# A nanobody against a pear ubiquitin hydrolase-like protein

Let's begin with a proline. It sits in a loop of our target, and its ring offers a small nonpolar knob for a binder to rest against. The target is ubiquitin C-terminal hydrolase 12-like isoform X1 from the pear Pyrus x bretschneideri, possibly just one domain of it.

Here is the target: MACYPFQQNGFSTSYSDSPPTHYTLKIRSFSLLTKNLEDEYESGEFEAGGYKWKLVLYPNGNKKKNVEGHISVYLEMVRAESLQNGCEVYVDFRFFLLDQNKGMFLVIQDANKKEKCFHAMMRYSGFDKLITLTSFTNPSNGYVIDDNCVIGAEVFVCKERSWQRRVSLEDQG

And here is our starting binder, a 114-residue nanobody: QVQLVETGGGLVQPGGSLRLSCTASGFTSKTVFATWYRQAPGKQRELVAVIFFASGRKNYTDSVRGRFTISRDNTKNMVYLQMNSLKPEDTAVYYCNVDIDGSWGQGTQVTVSS

Folding the sequences together gives this model.
Amino acid sequence: MACYPFQQNGFSTSYSDSPPTHYTLKIRSFSLLTKNLEDEYESGEFEAGGYKWKLVLYPNGNKKKNVEGHISVYLEMVRAESLQNGCEVYVDFRFFLLDQNKGMFLVIQDANKKEKCFHAMMRYSGFDKLITLTSFTNPSNGYVIDDNCVIGAEVFVCKERSWQRRVSLEDQG
Amino acid sequence: QVQLVETGGGLVQPGGSLRLSCTASGFTSKTVFATWYRQAPGKQRELVAVIFFASGRKNYTDSVRGRFTISRDNTKNMVYLQMNSLKPEDTAVYYCNVDIDGSWGQGTQVTVSS
């Protein structure tokens, strides 16, 4: 088994005066997403660490995980099924929510700062309950203003491993 | 769809100044923030400066703080980066970005060489 299956559900938060390095997504009509999207909304692709990624959002919660009243957000590795058998990509990532009132980002990442493993059979990682929909849409919190919001990501590839074949970077980290 | 055009780059001696300009076809009163990034050969793109339009708040990467100033001109749909006291380490292609999901312009080359 290449990756440990148990995931931590906690996250930590901090603030950043700067946008994320890799990706920002502006959503111009957030209320329409909560009304008109059936399950999920996918962002465009972005590149980080030699791989391509997408954000996957569930504005009303990921129903397969029995989530309600929260926004679910995940990082997807694009075309993860094309990785060689036994190839594992270990990633440190964080999500950013723009507070438009303050001009700063709320930064959300795993509470234990554990790297997340991506491979051909594990294409997604993220937070089932990133933020409550009530808190996200409250105008005093600054995330949604005039129905616009900004969600971003930073993705750092920490190491790559292959049990069938040595990857040249696996011992260098 | 926003299109970005960066101008104002060039060759300058250490200690010199340049002013970069960014024109974006999508500038409106609904623009949320604008950024300048730079990329030296063989390196990853890094943030240089950000301006948040509603608050007017600005922030800078540490290596340029006090030397560079990001600003905007609402009447001309322009974002600027004033670069003073330039150093060889500032040599890079500079890109602007405005409220967009991964779209980048051609950039403008800044070369600081004695």
């Amino acid at each position: 088994m290449a990756c440990y299956p148990f995931q931590q559900n906690g996250f930590s938060t901090s603030y950043s005066d700067s946008p994320p390095t890799h990706y920002t997504l502006k959503i111009r009509s957030f209320s329409l997403l909560t009304k008109n999207l059936e399950d999920e909304y996918e962002s465009g692709e972005f590149e980080a660490g030699g791989y391509k990624w997408k954000l996957v959002l569930y504005p009303n919660g990921n129903k397969k995980k029995n989530v309600e009243g929260h926004i679910s957000v995940y990082l997807e590795m694009v075309r993860a099924e094309s990785l060689q058998n036994g190839c594992e990509v270990y990633v440190d990532f964080r999500f950013f929510l723009l507070d438009q009132n303050k001009g700063m980002f709320l930064v959300i990442q795993d509470a234990n700062k554990k790297e997340k493993c991506f491979h051909a059979m594990m294409r997604y990682s993220g937070f089932d309950k990133l933020i409550t929909l009530t808190s996200f849409t409250n105008p005093s919190n600054g995330y949604v203003i005039d129905d616009n919001c900004v969600i971003g990501a930073e993705v750092f590839v920490c190491k790559e491993r292959s049990w069938q074949r040595r990857v040249s970077l696996e011992d260098q980290g | 769809q926003v299109q970005l055009v960066e101008t104002g780059g060039g060759l300058v001696q250490p200690g010199g100044s340049l002013r970069l300009s960014c024109t974006a076809s999508g500038f409106t009163s609904k623009t949320v923030f604008a950024t300048w990034y730079r990329q030296a050969p063989g390196k990853q793109r890094e943030l240089v400066a950000v301006i948040f339009f509603a608050s007017g708040r600005k922030n800078y990467t540490d290596s340029v703080r006090g030397r560079f100033t990001i600003s905007r001109d609402n009447t001309k749909n322009m974002v600027y980066l004033q670069m003073n006291s330039l150093k060889p380490e500032d040599t890079a292609v500079y890109y602007c970005n405005v409220d967009i999901d991964g779209s980048w312009g051609q950039g403008t080359q800044v070369t600081v060489s004695s």

Every structure and binding effect we discuss is a computed prediction, with no laboratory measurement behind it. Numbering runs sequentially along each chain, without an antibody scheme. Substitutions are always in the binder, and each trial builds on the best design so far, the parent sequence.

## The hydrophobic patch and its edges

Our first trial combines Phe33Met, Arg57Gln and Asp101Asn. In CDR1, Phe33 lies against that proline, target Pro19, along with Thr24, Leu98 and Phe105. In CDR2, Arg57 forms a salt bridge with target Asp17, and in CDR3, Asp101 touches target Tyr23 and Leu25. The predicted grip loosens. No reliable pose emerges, so we can only infer that losing the ring or the charges is costly.

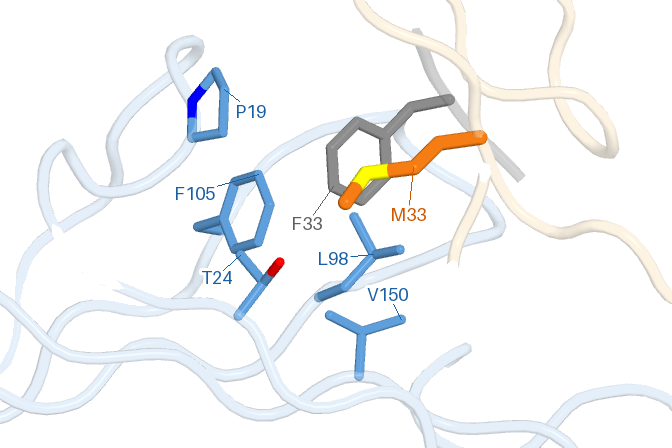
Phe33Met near target Pro19, Thr24, Leu98 and Phe105, with the old side chain gray, the new one orange and target residues blue. In every panel, a dashed line is a polar contact in that particular model; some don't hold up in repeat predictions, and the text doesn't count them.

Next come Val32Glu, Phe52Asn and Asp101Val. Val32 rests on target Lys26 and Gln100, Phe52 covers target Leu98, Gly103 and Phe105, and Asp101 borders target Tyr23. Predicted binding suffers badly. The variant's placement is uncertain, but polar groups at 32 and 52 may be poor replacements for nonpolar packing.

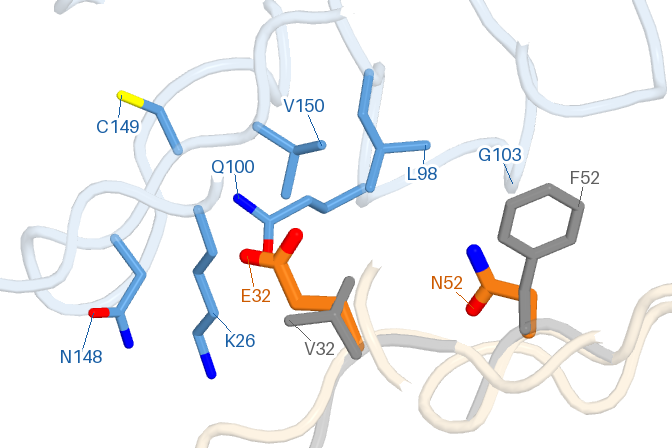
Phe52Asn and Val32Glu laid onto the earlier pose, near target Lys26, Leu98, Gln100 and Gly103.

Now take Asn59His with Asp101Ser. Asn59, in CDR2, touches target Asp17 and hydrogen-bonds to Ser18, while Asp101 lies by target Tyr23 and Leu25. The modelled interaction loses strength against the parent sequence. Without a dependable structure, a disturbed hydrogen bond is only one possibility.

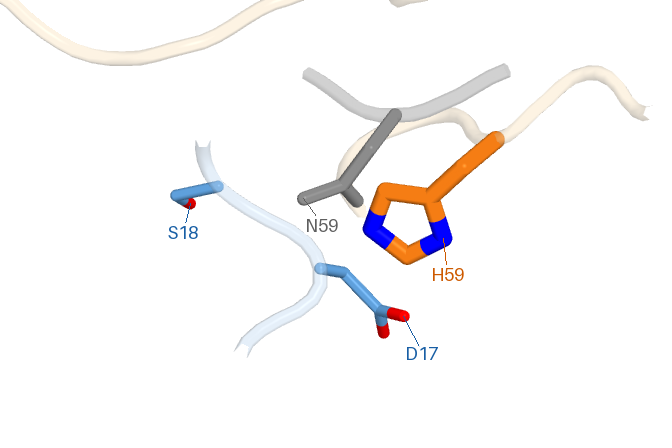
Asn59His beside target Asp17 and Ser18.

Consider Phe52Lys, Ala54Gln and Ile100Lys. Phe52 covers the patch around target Leu98, Ala54 grazes target Gln100, and Ile100 makes a backbone hydrogen bond with target Thr24. Binding is predicted to be impaired. The pose is unresolved, though a lysine would presumably pay to bury its charge on that patch.

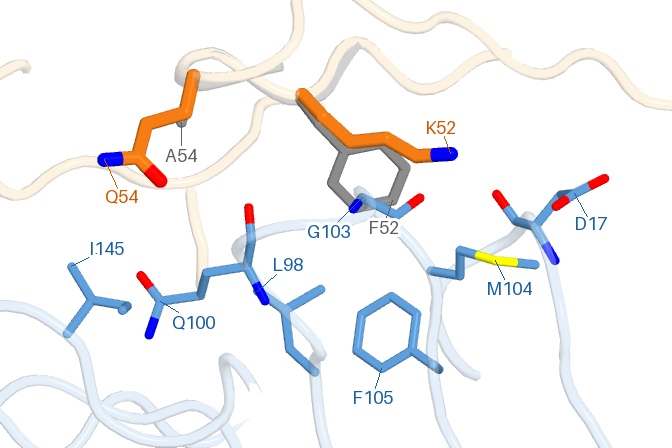
Phe52Lys and Ala54Gln laid onto the earlier pose, near target Leu98, Gln100, Gly103 and Phe105.

We then pair Phe52Asn with Gly102Pro, replacing the ring on target Leu98 and Phe105 and a CDR3 glycine that brushes target Tyr23 and Thr24. The computed strength of binding shrinks. We have no trustworthy geometry; lost aromatic packing and a constrained backbone are both plausible causes.

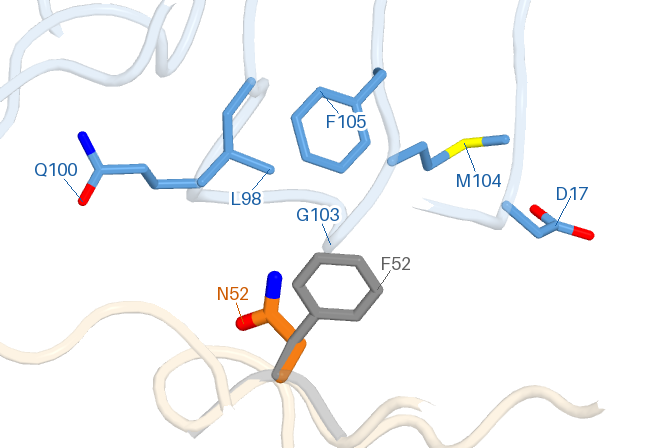
Phe52Asn laid onto the earlier pose, near target Leu98, Gly103 and Phe105.

## The flanks of CDR1 and CDR2

Arg57Val and Asn59Lys both concern the target's loop. Arg57 pairs with target Asp17 and leans on Gly103 and Met104, while Asn59 meets target Asp17 and Ser18. This variant is expected to bind worse. Its pose is unclear, but moving the positive charge along the chain apparently fails to replace the original arrangement.

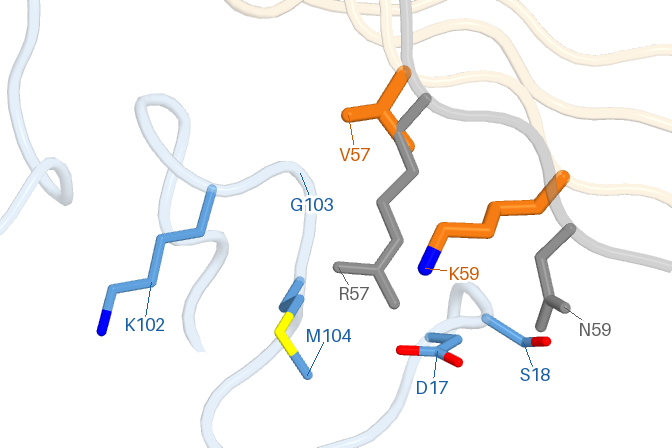
Asn59Lys and Arg57Val near target Asp17, Ser18, Gly103 and Met104.

Ala34Val in CDR1 and Lys58Thr in CDR2 change residues with no steady hold on the target. The modelled grip slackens. No convincing pose results, and the contacts offer no explanation.

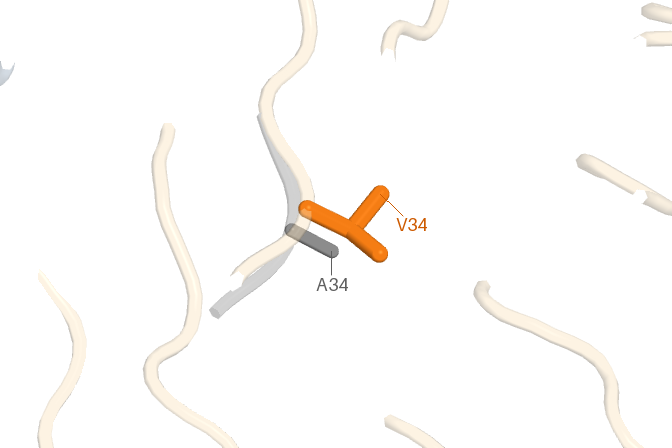
Ala34Val, with no target residue close enough to be drawn.

Next we have Lys30His and Asn59Tyr. Lys30, in CDR1, makes a backbone hydrogen bond with target Lys26, and Asn59 bonds to target Ser18. Predicted binding suffers, and the placement is again uncertain. Every larger replacement for Asn59 has now accompanied a loss, suggesting limited room, although none comes alone.

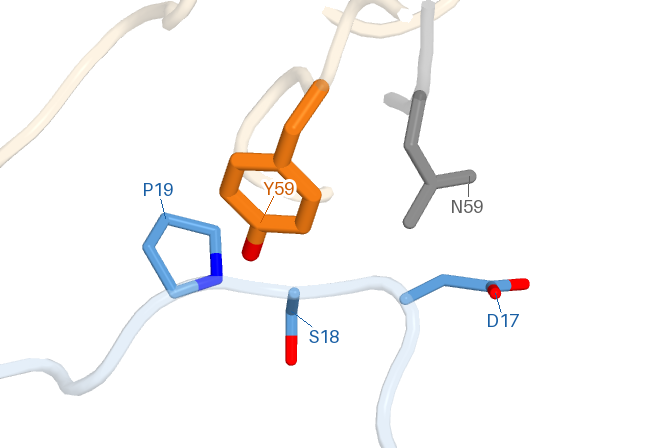
Asn59Tyr beside target Asp17, Ser18 and Pro19.

## The rim around target Lys102 and Arg28

Now we combine Ser29Gly, Ser55Ala and Ile100Met. Ser29 has no lasting contact, Ser55 skims target Asn101, Lys102 and Gly103, and Ile100 bonds through the backbone with target Thr24. The computed interaction gains greatly in strength, and this becomes the parent sequence. Ala55 settles against target Lys102, Met100 packs against target Thr24, and binder Lys30 gains a salt bridge to target Asp146. Gly29 remains out of contact. Closer nonpolar packing may help, since even lysine has a hydrocarbon stem, but we cannot divide the credit.

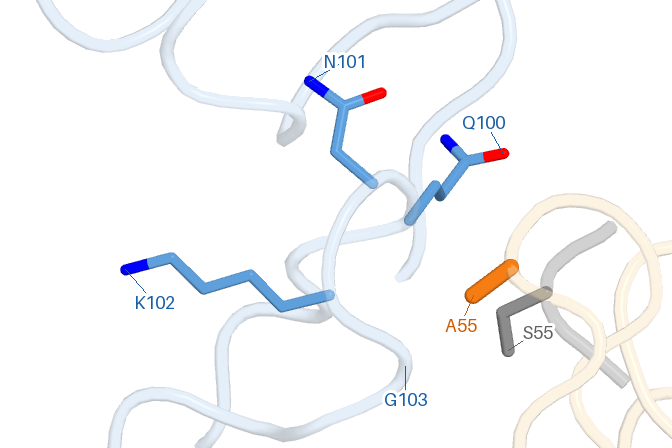
Ser55Ala near target Gln100, Asn101, Lys102 and Gly103.

Thr28Val and Thr31Val each exchange a CDR1 hydroxyl for a methyl. Thr28 just reaches target Arg28, and Thr31 just reaches target Lys26. Predicted binding is essentially unchanged, so we keep the parent sequence. Val28 now rests on target Arg28, while Val31 stays marginal, suggesting that neither hydroxyl matters much.

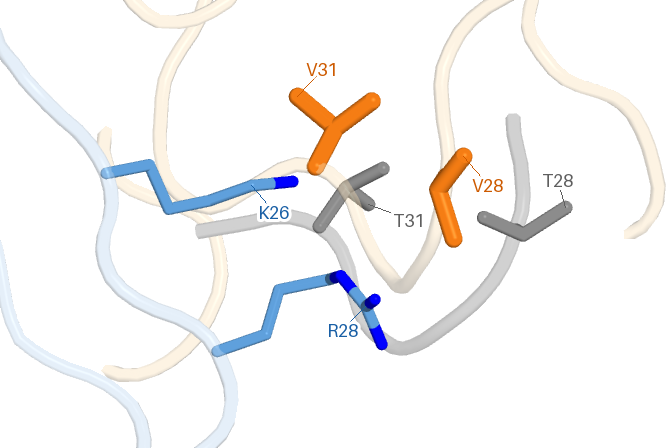
Thr28Val and Thr31Val near target Lys26 and Arg28.

## Around target Gln100 and Val150

Take Thr31Ile with Ala54Arg, where the old residues only graze target Lys26 and Gln100, respectively. The predicted strength of binding grows markedly, and both are carried forward. Arg54 lies along target Gln100 and Ile145 and hydrogen-bonds to Asn101. Ile31 has no steady contact, binder Val32 gains packing on target Lys26, and binder Lys30 loses its bridge to target Asp146. Arginine's long stem and polar tip seem suited to this mixed surface, though an indirect effect of Ile31 remains possible.

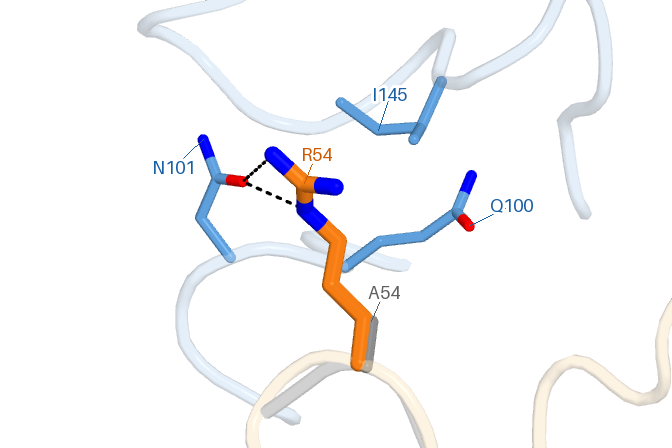
Ala54Arg near target Gln100, Asn101 and Ile145.

Then come Phe52Val and Arg54Gly, shortening the ring on target Leu98, Gly103 and Phe105 and removing the side chain that reaches target Asn101 and Ile145. The variant is expected to bind far worse. Val52 retains target Leu98 and Gly103 but misses Phe105, Gly54 holds nothing steadily, and binder Ala55 leaves target Lys102. CDR2 probably needs reach as well as suitable chemistry.

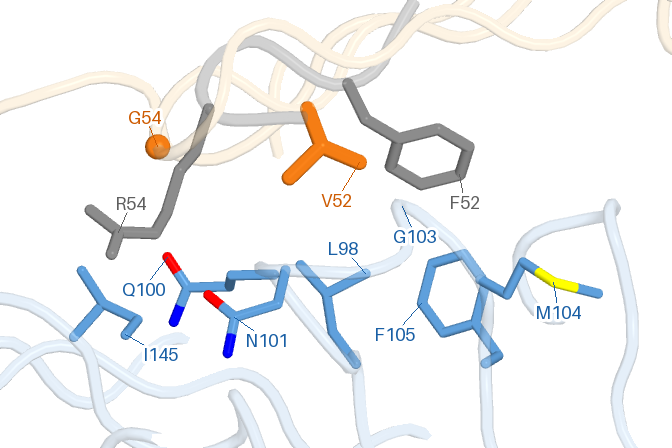
Phe52Val and Arg54Gly near target Leu98, Asn101, Phe105 and Ile145.

Next are Val32Phe and Ala34Val. Val32 currently touches target Lys26, Gln100 and Val150, while Ala34 has no steady partner. The modelled grip tightens, giving us a new parent sequence. Phe32 keeps those neighbours and adds target Arg28, Leu98 and Asn148. Binder Lys30 moves its backbone hydrogen bond from target Lys26 to Arg28, bonds to Gln100 and touches Asn148, while binder Asp99 loses its salt bridge to target Lys26.

The ring plausibly fills space that valine leaves open. Val34 makes no steady contact and appeared earlier in a losing pair, so its contribution is unclear.

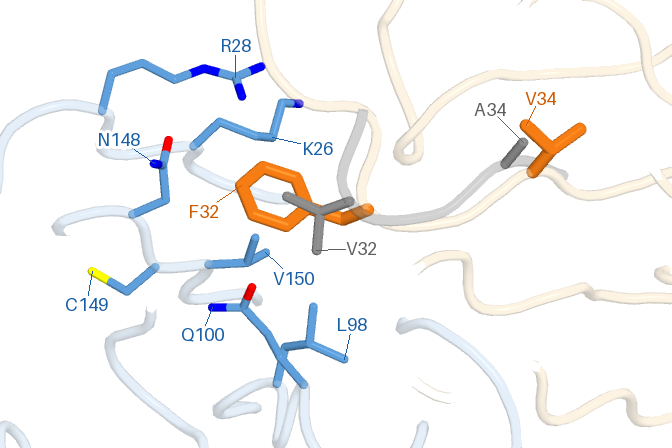
Val32Phe and Ala34Val, with target Lys26, Arg28, Leu98, Gln100, Asn148 and Val150.

Phe32Gln and Arg54Tyr replace that ring between target Lys26 and Val150 and the arginine bonded to target Asn101. Predicted binding suffers severely. Gln32 keeps only target Leu98 and Val150. Tyr54 lies against target Gln100, Asn101 and Ile145 without the hydrogen bond, and binder Lys30 returns to target Lys26, giving up its newer partners. Contacts gained elsewhere apparently cannot make up for these losses.

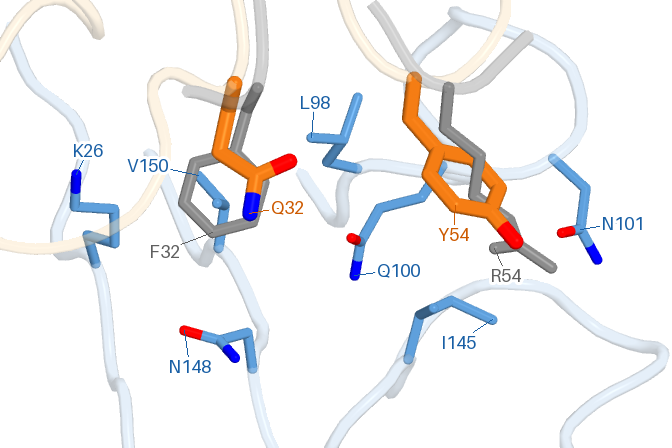
Phe32Gln and Arg54Tyr near target Leu98, Gln100, Asn101, Ile145 and Val150.

Now try Phe27Leu with Lys30Pro. Phe27 has no lasting target contact, while Lys30 engages target Arg28, Gln100 and Asn148. The computed interaction keeps about the same strength, and the parent sequence stays. Leu27 remains out of contact, and Pro30 preserves only the backbone hydrogen bond to target Arg28. We might infer that the lysine side chain contributes little here.

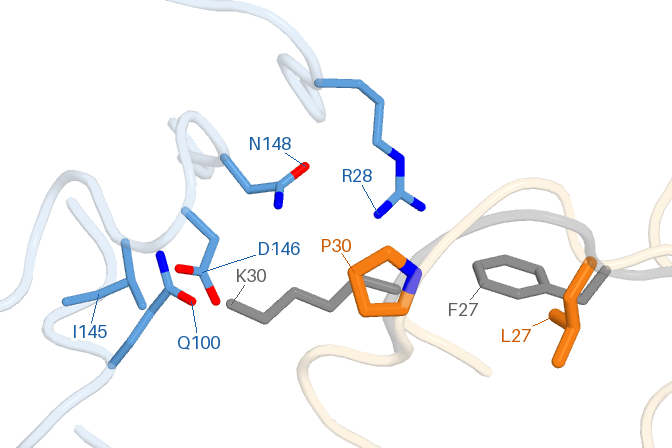
Lys30Pro and Phe27Leu, with target Arg28, Gln100 and Asn148.

## From the strands to the proline loop

Consider Phe52Asn, Arg54Lys and Asp99Ser. Phe52 covers the patch at target Leu98, and Arg54 spans target Gln100, Asn101 and Ile145. In CDR3, Asp99 makes backbone hydrogen bonds with target Thr24 and Lys26. Modelled binding is heavily impaired, and the pose shifts.

Asn52 bonds to the backbone of target Asp17 and Gly103. Lys54 bonds to the backbone of target Asn101 and touches Lys102, while Ser99 scarcely reaches target Lys26. Binder Lys30 also loses its partners. The new hydrogen bonds seem a poor exchange for the original packing and strand contacts.

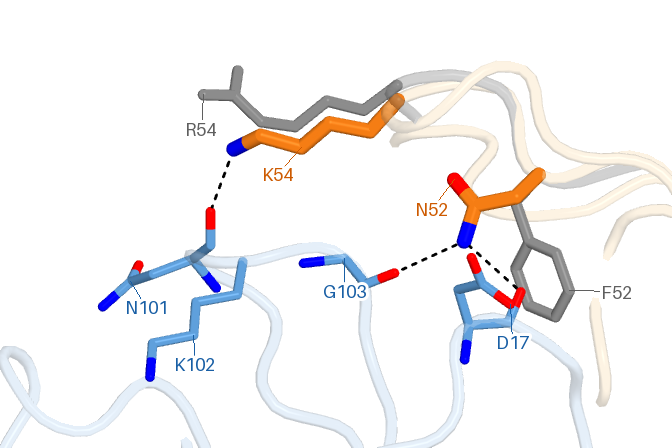
Phe52Asn and Arg54Lys, with the old binder laid onto the new pose, near target Asp17, Asn101, Lys102 and Gly103.

Next we combine Thr35Ile, Val50Ser and Arg54Tyr. Thr35 and Val50 both rest on target Pro19, and Arg54 bonds to target Asn101. The predicted strength of binding falls. Ile35 still meets the proline, but Ser50 leaves it and merely brushes target Asp17. Tyr54 keeps target Gln100 and Ile145 without bonding to Asn101. Either loss could outweigh a new backbone hydrogen bond between binder Ala55 and target Gln100.

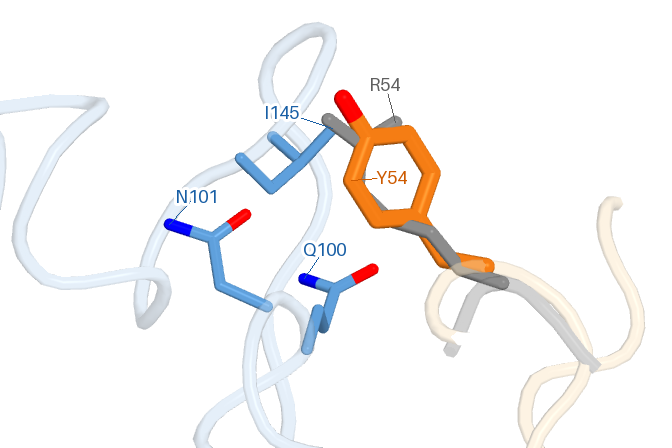
Arg54Tyr near target Gln100, Asn101 and Ile145.

Phe33Tyr and Val50Leu enlarge residues that sit on target Pro19, with Phe33 also touching target Phe105. This variant is expected to bind worse. Tyr33 keeps both partners and adds target Leu98, but Leu50 only skims target Asp17, Ser18 and Pro19, and binder Thr35 loses the proline. Since both serine and leucine at 50 accompany poorer packing, valine's particular shape may matter.

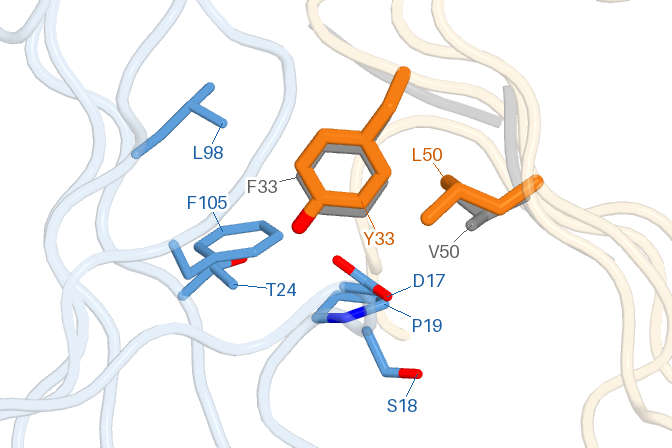
Phe33Tyr and Val50Leu near target Asp17, Ser18, Pro19, Leu98 and Phe105.

## What this target wants

The best design overall carries Ser29Gly, Thr31Ile, Val32Phe, Ala34Val, Ala54Arg, Ser55Ala and Ile100Met. It has a confidently modelled interface and is predicted to bind far better than the start.

Its sequence is: QVQLVETGGGLVQPGGSLRLSCTASGFTGKIFFVTWYRQAPGKQRELVAVIFFRAGRKNYTDSVRGRFTISRDNTKNMVYLQMNSLKPEDTAVYYCNVDMDGSWGQGTQVTVSS

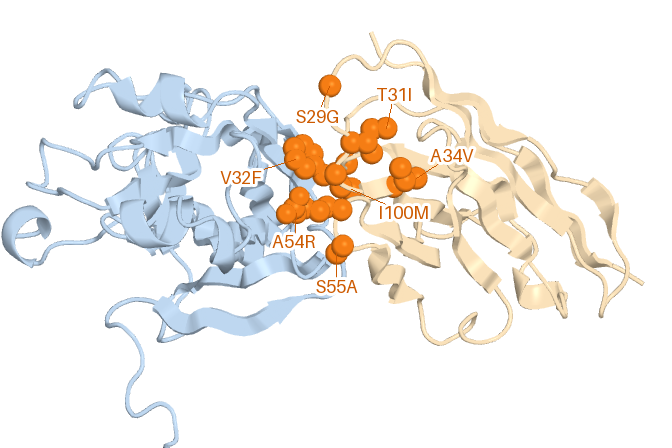
The whole final complex, with the target pale blue, the binder pale orange and side chains that differ from the start as orange spheres.

Because substitutions come in groups, our position-by-position lessons remain inferences. The predictions favor an aromatic core: binder Phe32 between target Lys26 and Val150, Phe33 on target Pro19 and Phe105, and Phe52 over target Leu98 and Phe105. Around the proline, they favor compact Thr35 and Val50, with flexible, nonpolar Met100 reaching target Pro19 and Thr24.

At the rim, they favor binder Arg54 for both packing and a hydrogen bond to target Asn101, and small Ala55 against target Lys102. They also favor keeping Arg57 and Asn59 by target Asp17, and Asp99 along the strand bearing target Thr24 and Lys26. Binder positions 27, 28, 30 and 31 look more forgiving.

What they discourage is polar replacements at 32 or 52, a shorter side chain at 52, giving up arginine at 54, and bulkier residues at 59 or crowding the proline.